Refining a nanobody against a Pseudomonas DUF1652 protein

The target is a DUF1652 domain-containing protein from Pseudomonas. Its binding site consists mainly of a strand and a neighbouring helical stretch that carries both acidic and hydrophobic side chains. Every structure and outcome here is a computational prediction, and none comes from an assay.

Target sequence: MRRSFPAACVLLQEHFAPLGVDASMDSPHSMLVRILQPGTGATLLSIAGIACSTSLHRDDIARIIDEIESDMRLLQPQLLSRHC

Starting nanobody: QVQLAESGGGLVQAGGSLRLSCAASGRISLLNSMGWFRQAPGKERDFVAGIEIGTGSTYYADSVKGRFTITRDNYKNTLYLQMDSLKPEDTAVYYCKGSIKRPGTNRTVEVWGQGTLVTVSS

In silico complex, binder last:
């Protein structure tokens, strides 16, 4: 199943909740993602150059999530340590 | 993790000088570059100066060339911005940025400091 870019952004937001996710395409083939602090909207992490397209398969969305989490683990690992 | 903390902002008269500092802590060996950006009220955040850590190459926005100097102290892991011949239009919150190019990818990951306010009065 393929998703539009806006629909994929909703899935990213759902995955990283309660963190904010602000995603936009900066070219037909890449996206910029900002990870935002809940409540304040302050940018905690910014990732440019994530490969994407206007039509994304579930494997593309999974890859994007893995790349974001890999960068979080490297630079801001506390963002991955959540208890619900 | 990488943490950045700016200091050195304040009020200065036009024609004066100020030196900003950005202390980097944590896994700072990961950084490929560091730089300074500024944001005036109601404006977008604009590039000021940058340094590539491996080569030491420096880059400046046209509006600050010849007036601002970026340097880095490897012993203290601190980035500096020397600002000379300050003008009222230099008034802004100045932010320190650190960035990493993830090897084998096109991704660039950026971390930011909290900002330090510089006010230049006429």
């Amino acid at each position: 199943m393929r998703r539009s870019f806006p629909a994929a952004c909703v899935l990213l937001q759902e995955h990283f909740a309660p963190l904010g996710v602000d995603a936009s395409m900066d070219s037909p083939h890449s996206m910029l993602v900002r990870i935002l602090q809940p409540g304040t909207g302050a940018t905690l992490l910014s990732i440019a150059g994530i490969a994407c397209s206007t039509s994304l398969h579930r494997d593309d969305i999974a890859r994007i999530i893995d790349e974001i989490e890999s960068d979080m683990r490297l630079l801001q690992p506390q963002l991955l340590s959540r208890h619900c | 993790q990488v943490q950045l903390a700016e200091s050195g902002g304040g009020l200065v008269q036009a024609g004066g000088s100020l030196r900003l500092s950005c202390a980097a802590s944590g896994r700072i060996s990961l950084l490929n570059s560091m730089g300074w950006f500024r944001q005036a009220p109601g404006k977008e955040r604009d590039f000021v100066a940058g340094i590539e850590i491996g080569t030491g190459s420096t880059y400046y926005a046209d509006s600050v060339k010849g007036r601002f100097t970026i340097t880095r102290d490897n012993y203290k892991n601190t980035l500096y911005l020397q600002m000379d011949s300050l003008k009222p239009e230099d008034t802004a919150v100045y932010y320190c940025k650190g960035s990493i190019k993830r090897p084998g990818t096109n991704r660039t990951v950026e971390v930011w400091g909290q900002g330090t306010l510089v006010t230049v009065s006429s």

Residues are numbered sequentially along each chain, without an antibody numbering scheme. The nanobody's CDR3 pairs with the target strand at Ser46 and Ala48 and reaches the helical stretch from Glu67 to Leu75. Each step makes one replacement in the working design, the best nanobody so far, and is judged against it.

We begin with N106L in CDR3, where Asn106 only grazes the target's Ala48 and Gly49. The result is probably a far worse binder. No reliable model of the complex emerges, and the old residue's faint contacts do not explain so large a predicted loss.

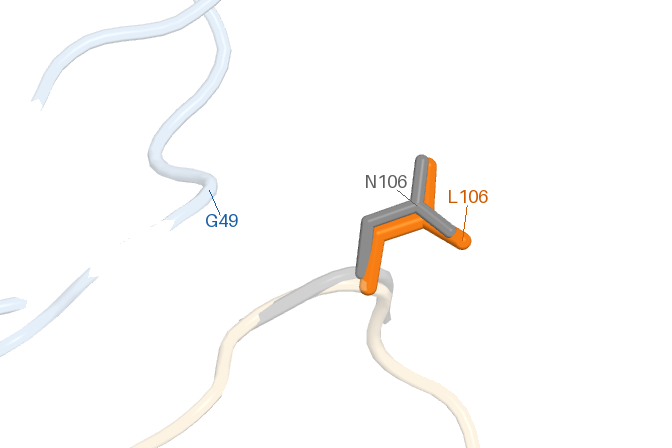
N106L beside the target's Gly49, with the old side chain gray, the new one orange and target residues blue. The close-ups each come from a single predicted structure, whose polar contacts are dashed; only those that persist from model to model count as bonds in the text.

R102Q replaces a CDR3 arginine that forms a salt bridge with the target's Asp71, hydrogen bonds to Ser70 and packs against Asp71 and Leu74. Compared with the working design, predicted binding is worse. Gln102 touches and hydrogen bonds to Asp71, but the other contacts disappear. A shorter, neutral side chain apparently cannot substitute for arginine's charge and reach.

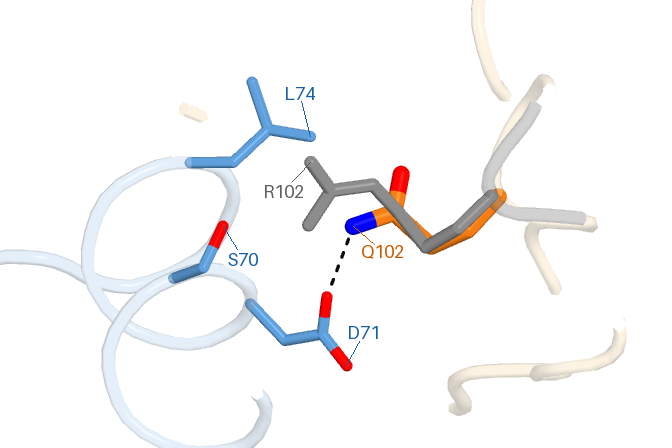
R102Q with the target's Ser70, Asp71 and Leu74.

R102Y puts an aromatic ring in place of the same arginine and its links to Ser70, Asp71 and Leu74. Following this replacement, the modelled complex shows severely impaired binding. Its arrangement is too uncertain to read contacts from, but tyrosine also lacks a positive charge for Asp71.

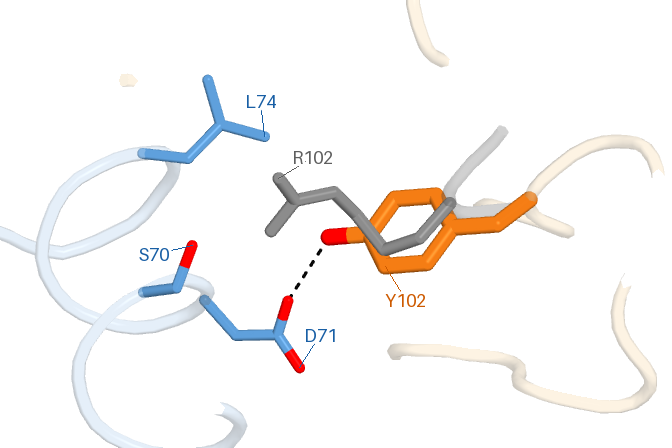
R102Y with the target's Ser70, Asp71 and Leu74.

E110D shortens an acidic CDR3 residue whose backbone hydrogen bonds to that of the target's Ser46. With it, the nanobody is predicted to bind more tightly, and Asp110 enters the working design. The backbone bond is unchanged, so the contacts do not explain the gain. Perhaps the shorter side chain holds its charge in a better place.

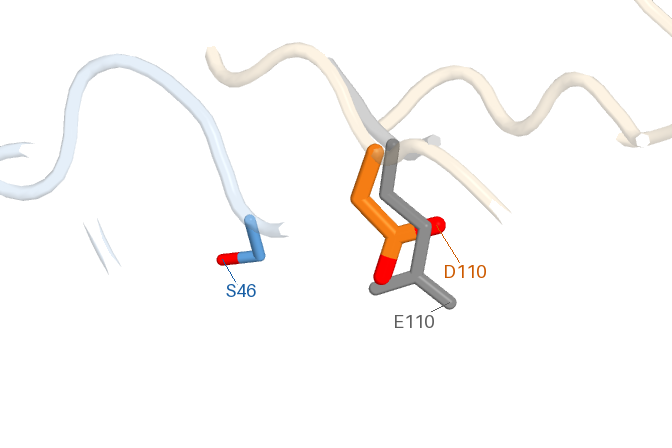
E110D with the target's Ser46.

R102G removes the side chain that spans the target's Ser70, Asp71 and Leu74. This is probably a far worse binder, and no dependable pose is found. Glutamine, tyrosine and glycine differ widely in size but are all neutral, which suggests that the salt bridge matters.

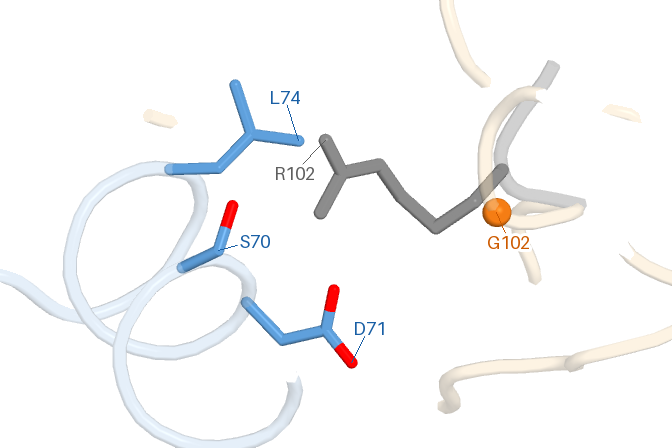
R102G with the target's Ser70, Asp71 and Leu74.

T108I changes a CDR3 threonine that pairs, backbone to backbone, with the target's Ala48. Against the working design, the prediction is better, and Ile108 is carried forward. It makes the same bond and no new contact. Both residues branch at the beta carbon, which suits a strand, so the benefit may come from adding hydrophobic bulk while keeping that shape.

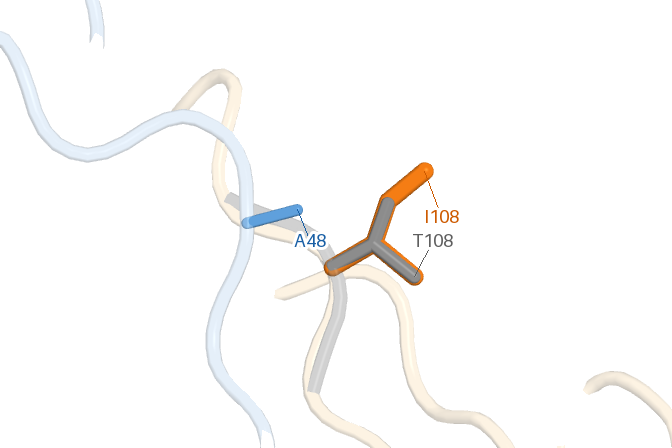
T108I with the target's Ala48.

D110V exchanges the aspartate paired with the target's Ser46 for a small hydrophobic residue. After this change, the complex shows greatly weakened binding in the model. The backbone bond survives, so the contacts again give no reason. Since glutamate and aspartate both fare better, the position seems to prefer an acidic, or at least polar, side chain.

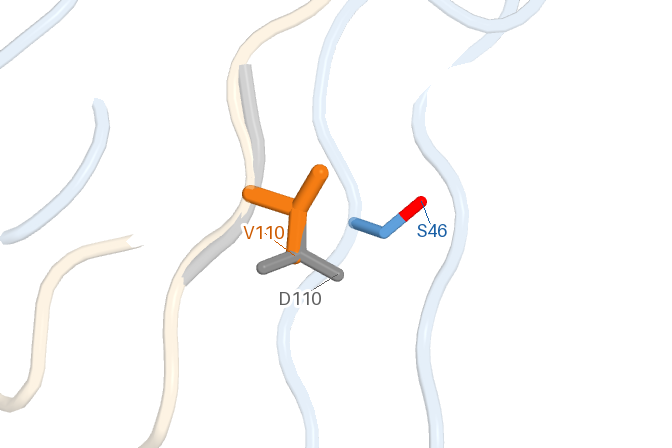
D110V with the target's Ser46.

V109L enlarges a CDR3 valine that nestles against the target's Leu45, Ile47, Asp71 and Leu75. With leucine, the nanobody is expected to bind less tightly. Leu109 no longer touches Leu45, and the nanobody's Val2 loses a hydrogen bond to the target's Gln76. Its Arg102 gains a bond to the Ser70 backbone but stops packing on Asp71. Leucine branches farther from the backbone and may fit this hydrophobic patch less well.

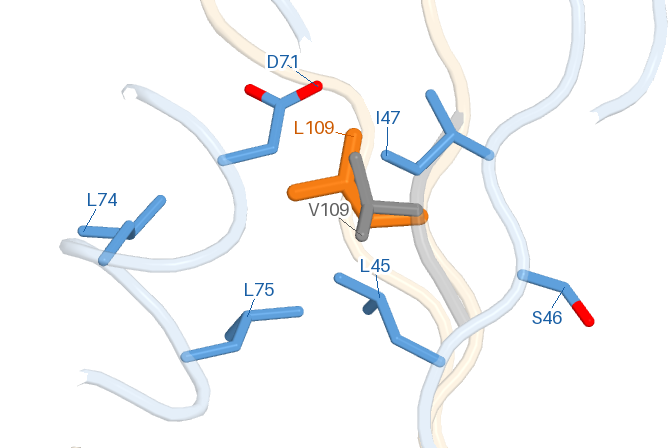
V109L with the target's Leu45, Ile47, Asp71 and Leu75 among the surrounding residues.

I108S places a small polar residue where isoleucine pairs with the target's Ala48. The product is probably a much poorer binder, although the backbone bond remains. Isoleucine now leads threonine, with serine trailing, an order consistent with hydrophobicity and beta branching helping to steady this strand.

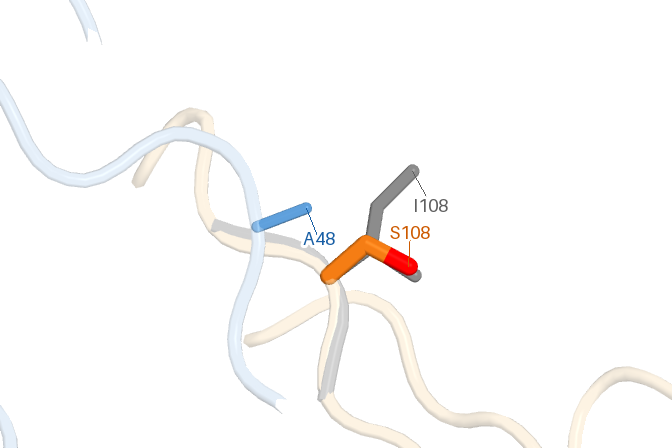
I108S with the target's Ala48.

L30Y moves to CDR1, where Leu30 rests on the target's Leu74. Relative to the working design, computed binding is worse. Tyr30 keeps that contact and the nanobody's Arg27 joins it, but Val2 no longer packs on the target's Leu75, nor Arg102 on Asp71. The larger ring may nudge its neighbours out of place.

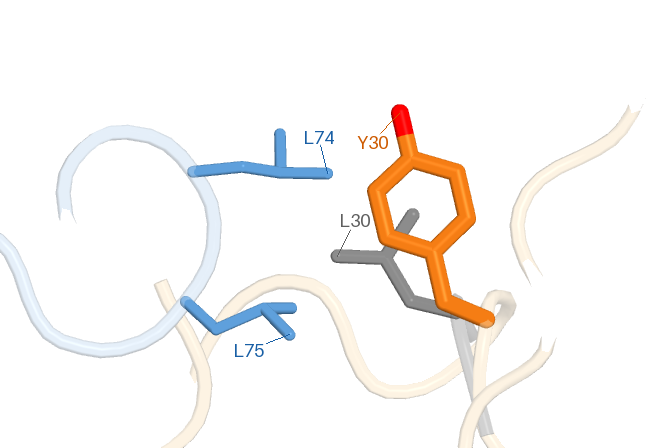
L30Y with the target's Leu74 and Leu75.

N106V returns to the asparagine that brushes the target's Ala48 and Gly49. Following the replacement, the complex shows reduced predicted binding. Val106 makes equally faint contact, while the nanobody's Arg102 loses its packing on Asp71. The effect may be indirect, acting through the shape of the loop.

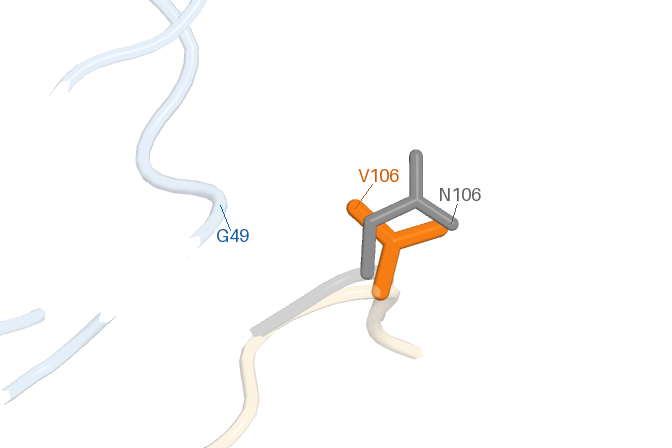
N106V beside the target's Gly49.

I100H alters a CDR3 isoleucine that lies against the target's Leu75. With histidine, the nanobody appears in the model to bind more tightly, and His100 joins the working design. It still packs on Leu75, and the nanobody's Leu30 now reaches that residue too. The flat ring may allow closer packing around this target leucine.

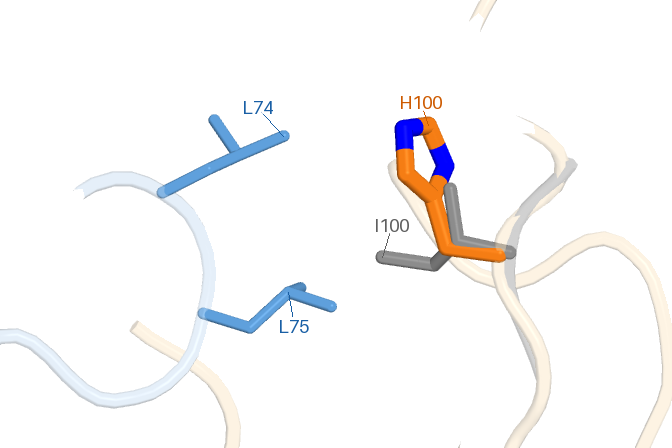
I100H with the target's Leu74 and Leu75.

N106W brings the largest side chain to the asparagine position that skims the target's Ala48 and Gly49. This is probably a neutral change for binding, and Asn106 stays. Trp106 hardly touches the target either. Because tryptophan is tolerated, neither bulk nor loss of the amide readily explains the leucine and valine results.

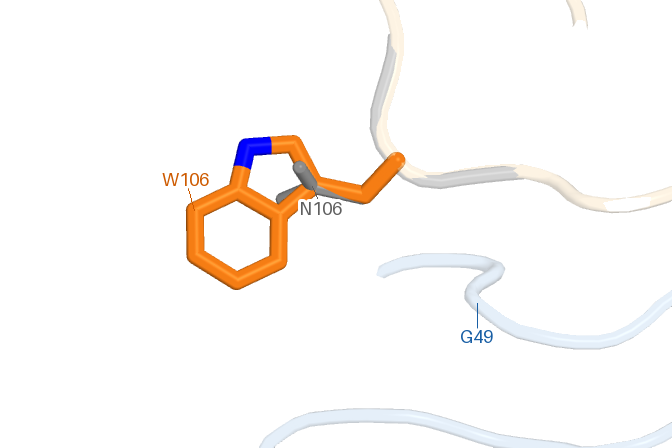
N106W beside the target's Gly49.

S99A removes the hydroxyl from a CDR3 serine with no lasting target contact. Set against the working design, predicted binding is about equal, so Ser99 is retained. Ala99 also stays clear of the target, and the hydroxyl seems to contribute little.

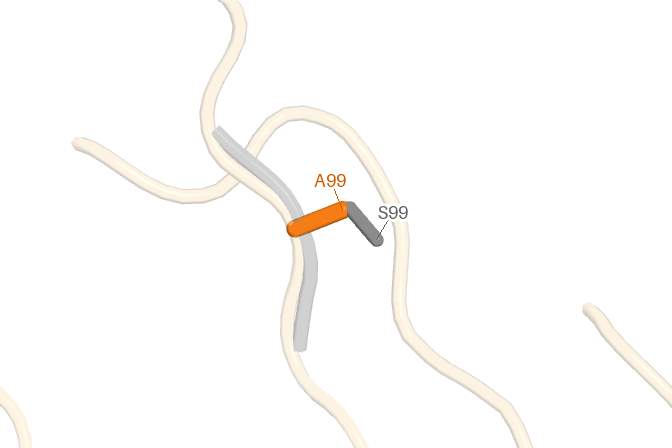
S99A, with no target residue close enough to be drawn.

V109I adds one carbon to the valine that contacts the target's Leu45, Ile47, Asp71 and Leu75. Afterwards, the modelled complex shows essentially unchanged binding, and Val109 stays. Ile109 keeps all four contacts. The nanobody's Arg102 trades contacts just as it does with leucine, so that shift is unlikely to explain leucine's penalty. Beta branching and contact with Leu45 are more plausible distinctions.

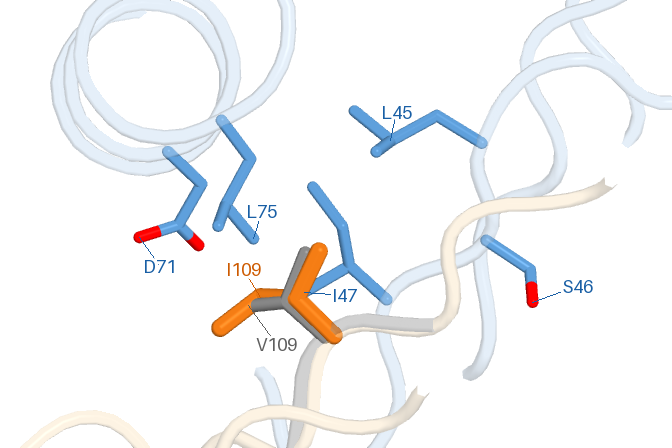
V109I with the target's Leu45, Ile47, Asp71 and Leu75 among the surrounding residues.

R107Y replaces a CDR3 arginine that packs on the target's Ile47, Ile50 and Glu67 and forms salt bridges with Glu67 and Asp71. With tyrosine, the nanobody is predicted to bind far less tightly. No trustworthy pose remains to inspect. The likely cause is that a neutral ring cannot complement the two acidic residues.

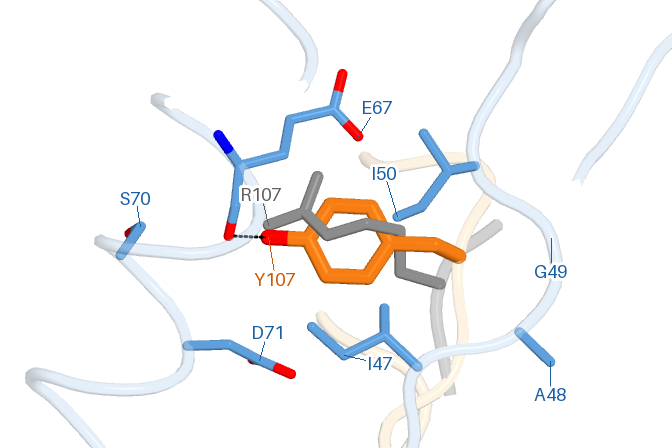
R107Y with the target's Ile47, Ile50, Glu67 and Asp71 among the surrounding residues.

R27N changes a CDR1 arginine that only just reaches the target's Leu74. The effect on binding is probably neutral, and Arg27 is kept. Asn27 makes no persistent contact. This arginine has no salt bridge to the target to lose, which may be why it is dispensable.

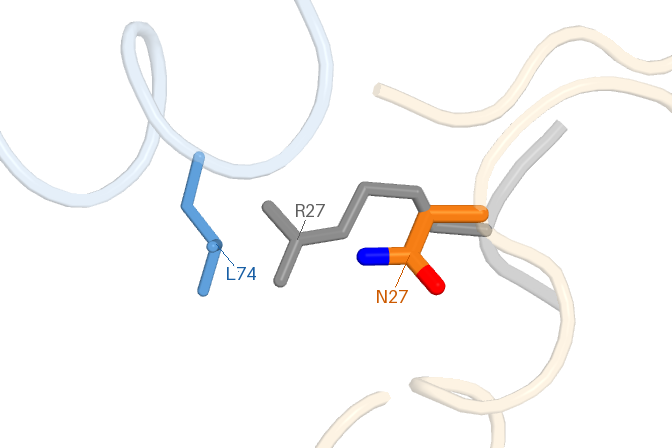
R27N with the target's Leu74.

The best design overall carries I100H/T108I/E110D and is predicted to bind far better than the starting nanobody. Its interface is modelled with confidence and preserves the original contacts. In addition, the nanobody's Leu30 touches Leu75, its Val2 hydrogen bonds to Gln76, and its framework residue Trp112 packs on Thr43 and hydrogen bonds to Ser46.

Final nanobody: QVQLAESGGGLVQAGGSLRLSCAASGRISLLNSMGWFRQAPGKERDFVAGIEIGTGSTYYADSVKGRFTITRDNYKNTLYLQMDSLKPEDTAVYYCKGSHKRPGTNRIVDVWGQGTLVTVSS

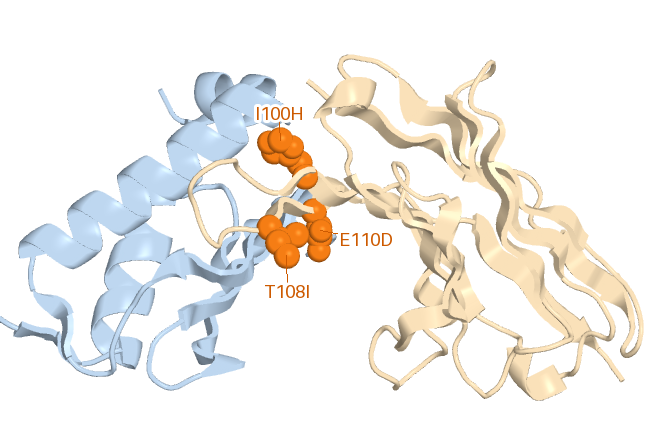
The final complex, with the target pale blue, the nanobody pale orange and the changed side chains as orange spheres.

For this target, the predictions favor a binder that meets the acidic Glu67 and Asp71 with arginines at positions 102 and 107. They also favor backbone pairing with the target's Ala48 and Ser46, with hydrophobic, beta-branched isoleucine at binder position 108 and short, acidic aspartate at 110. Between them, valine or isoleucine at 109 suits the patch formed by the target's Leu45, Ile47 and Leu75. The binder's Leu30 and His100 are the preferred cover around the target's Leu74 and Leu75, alongside the untested Val2 and Val111.

The predictions argue against neutral replacements for either key arginine, and against tyrosine at binder position 30, leucine or valine at 106, serine at 108, leucine at 109 and valine at 110. Positions 27 and 99 tolerate the changes tried but gain nothing from them.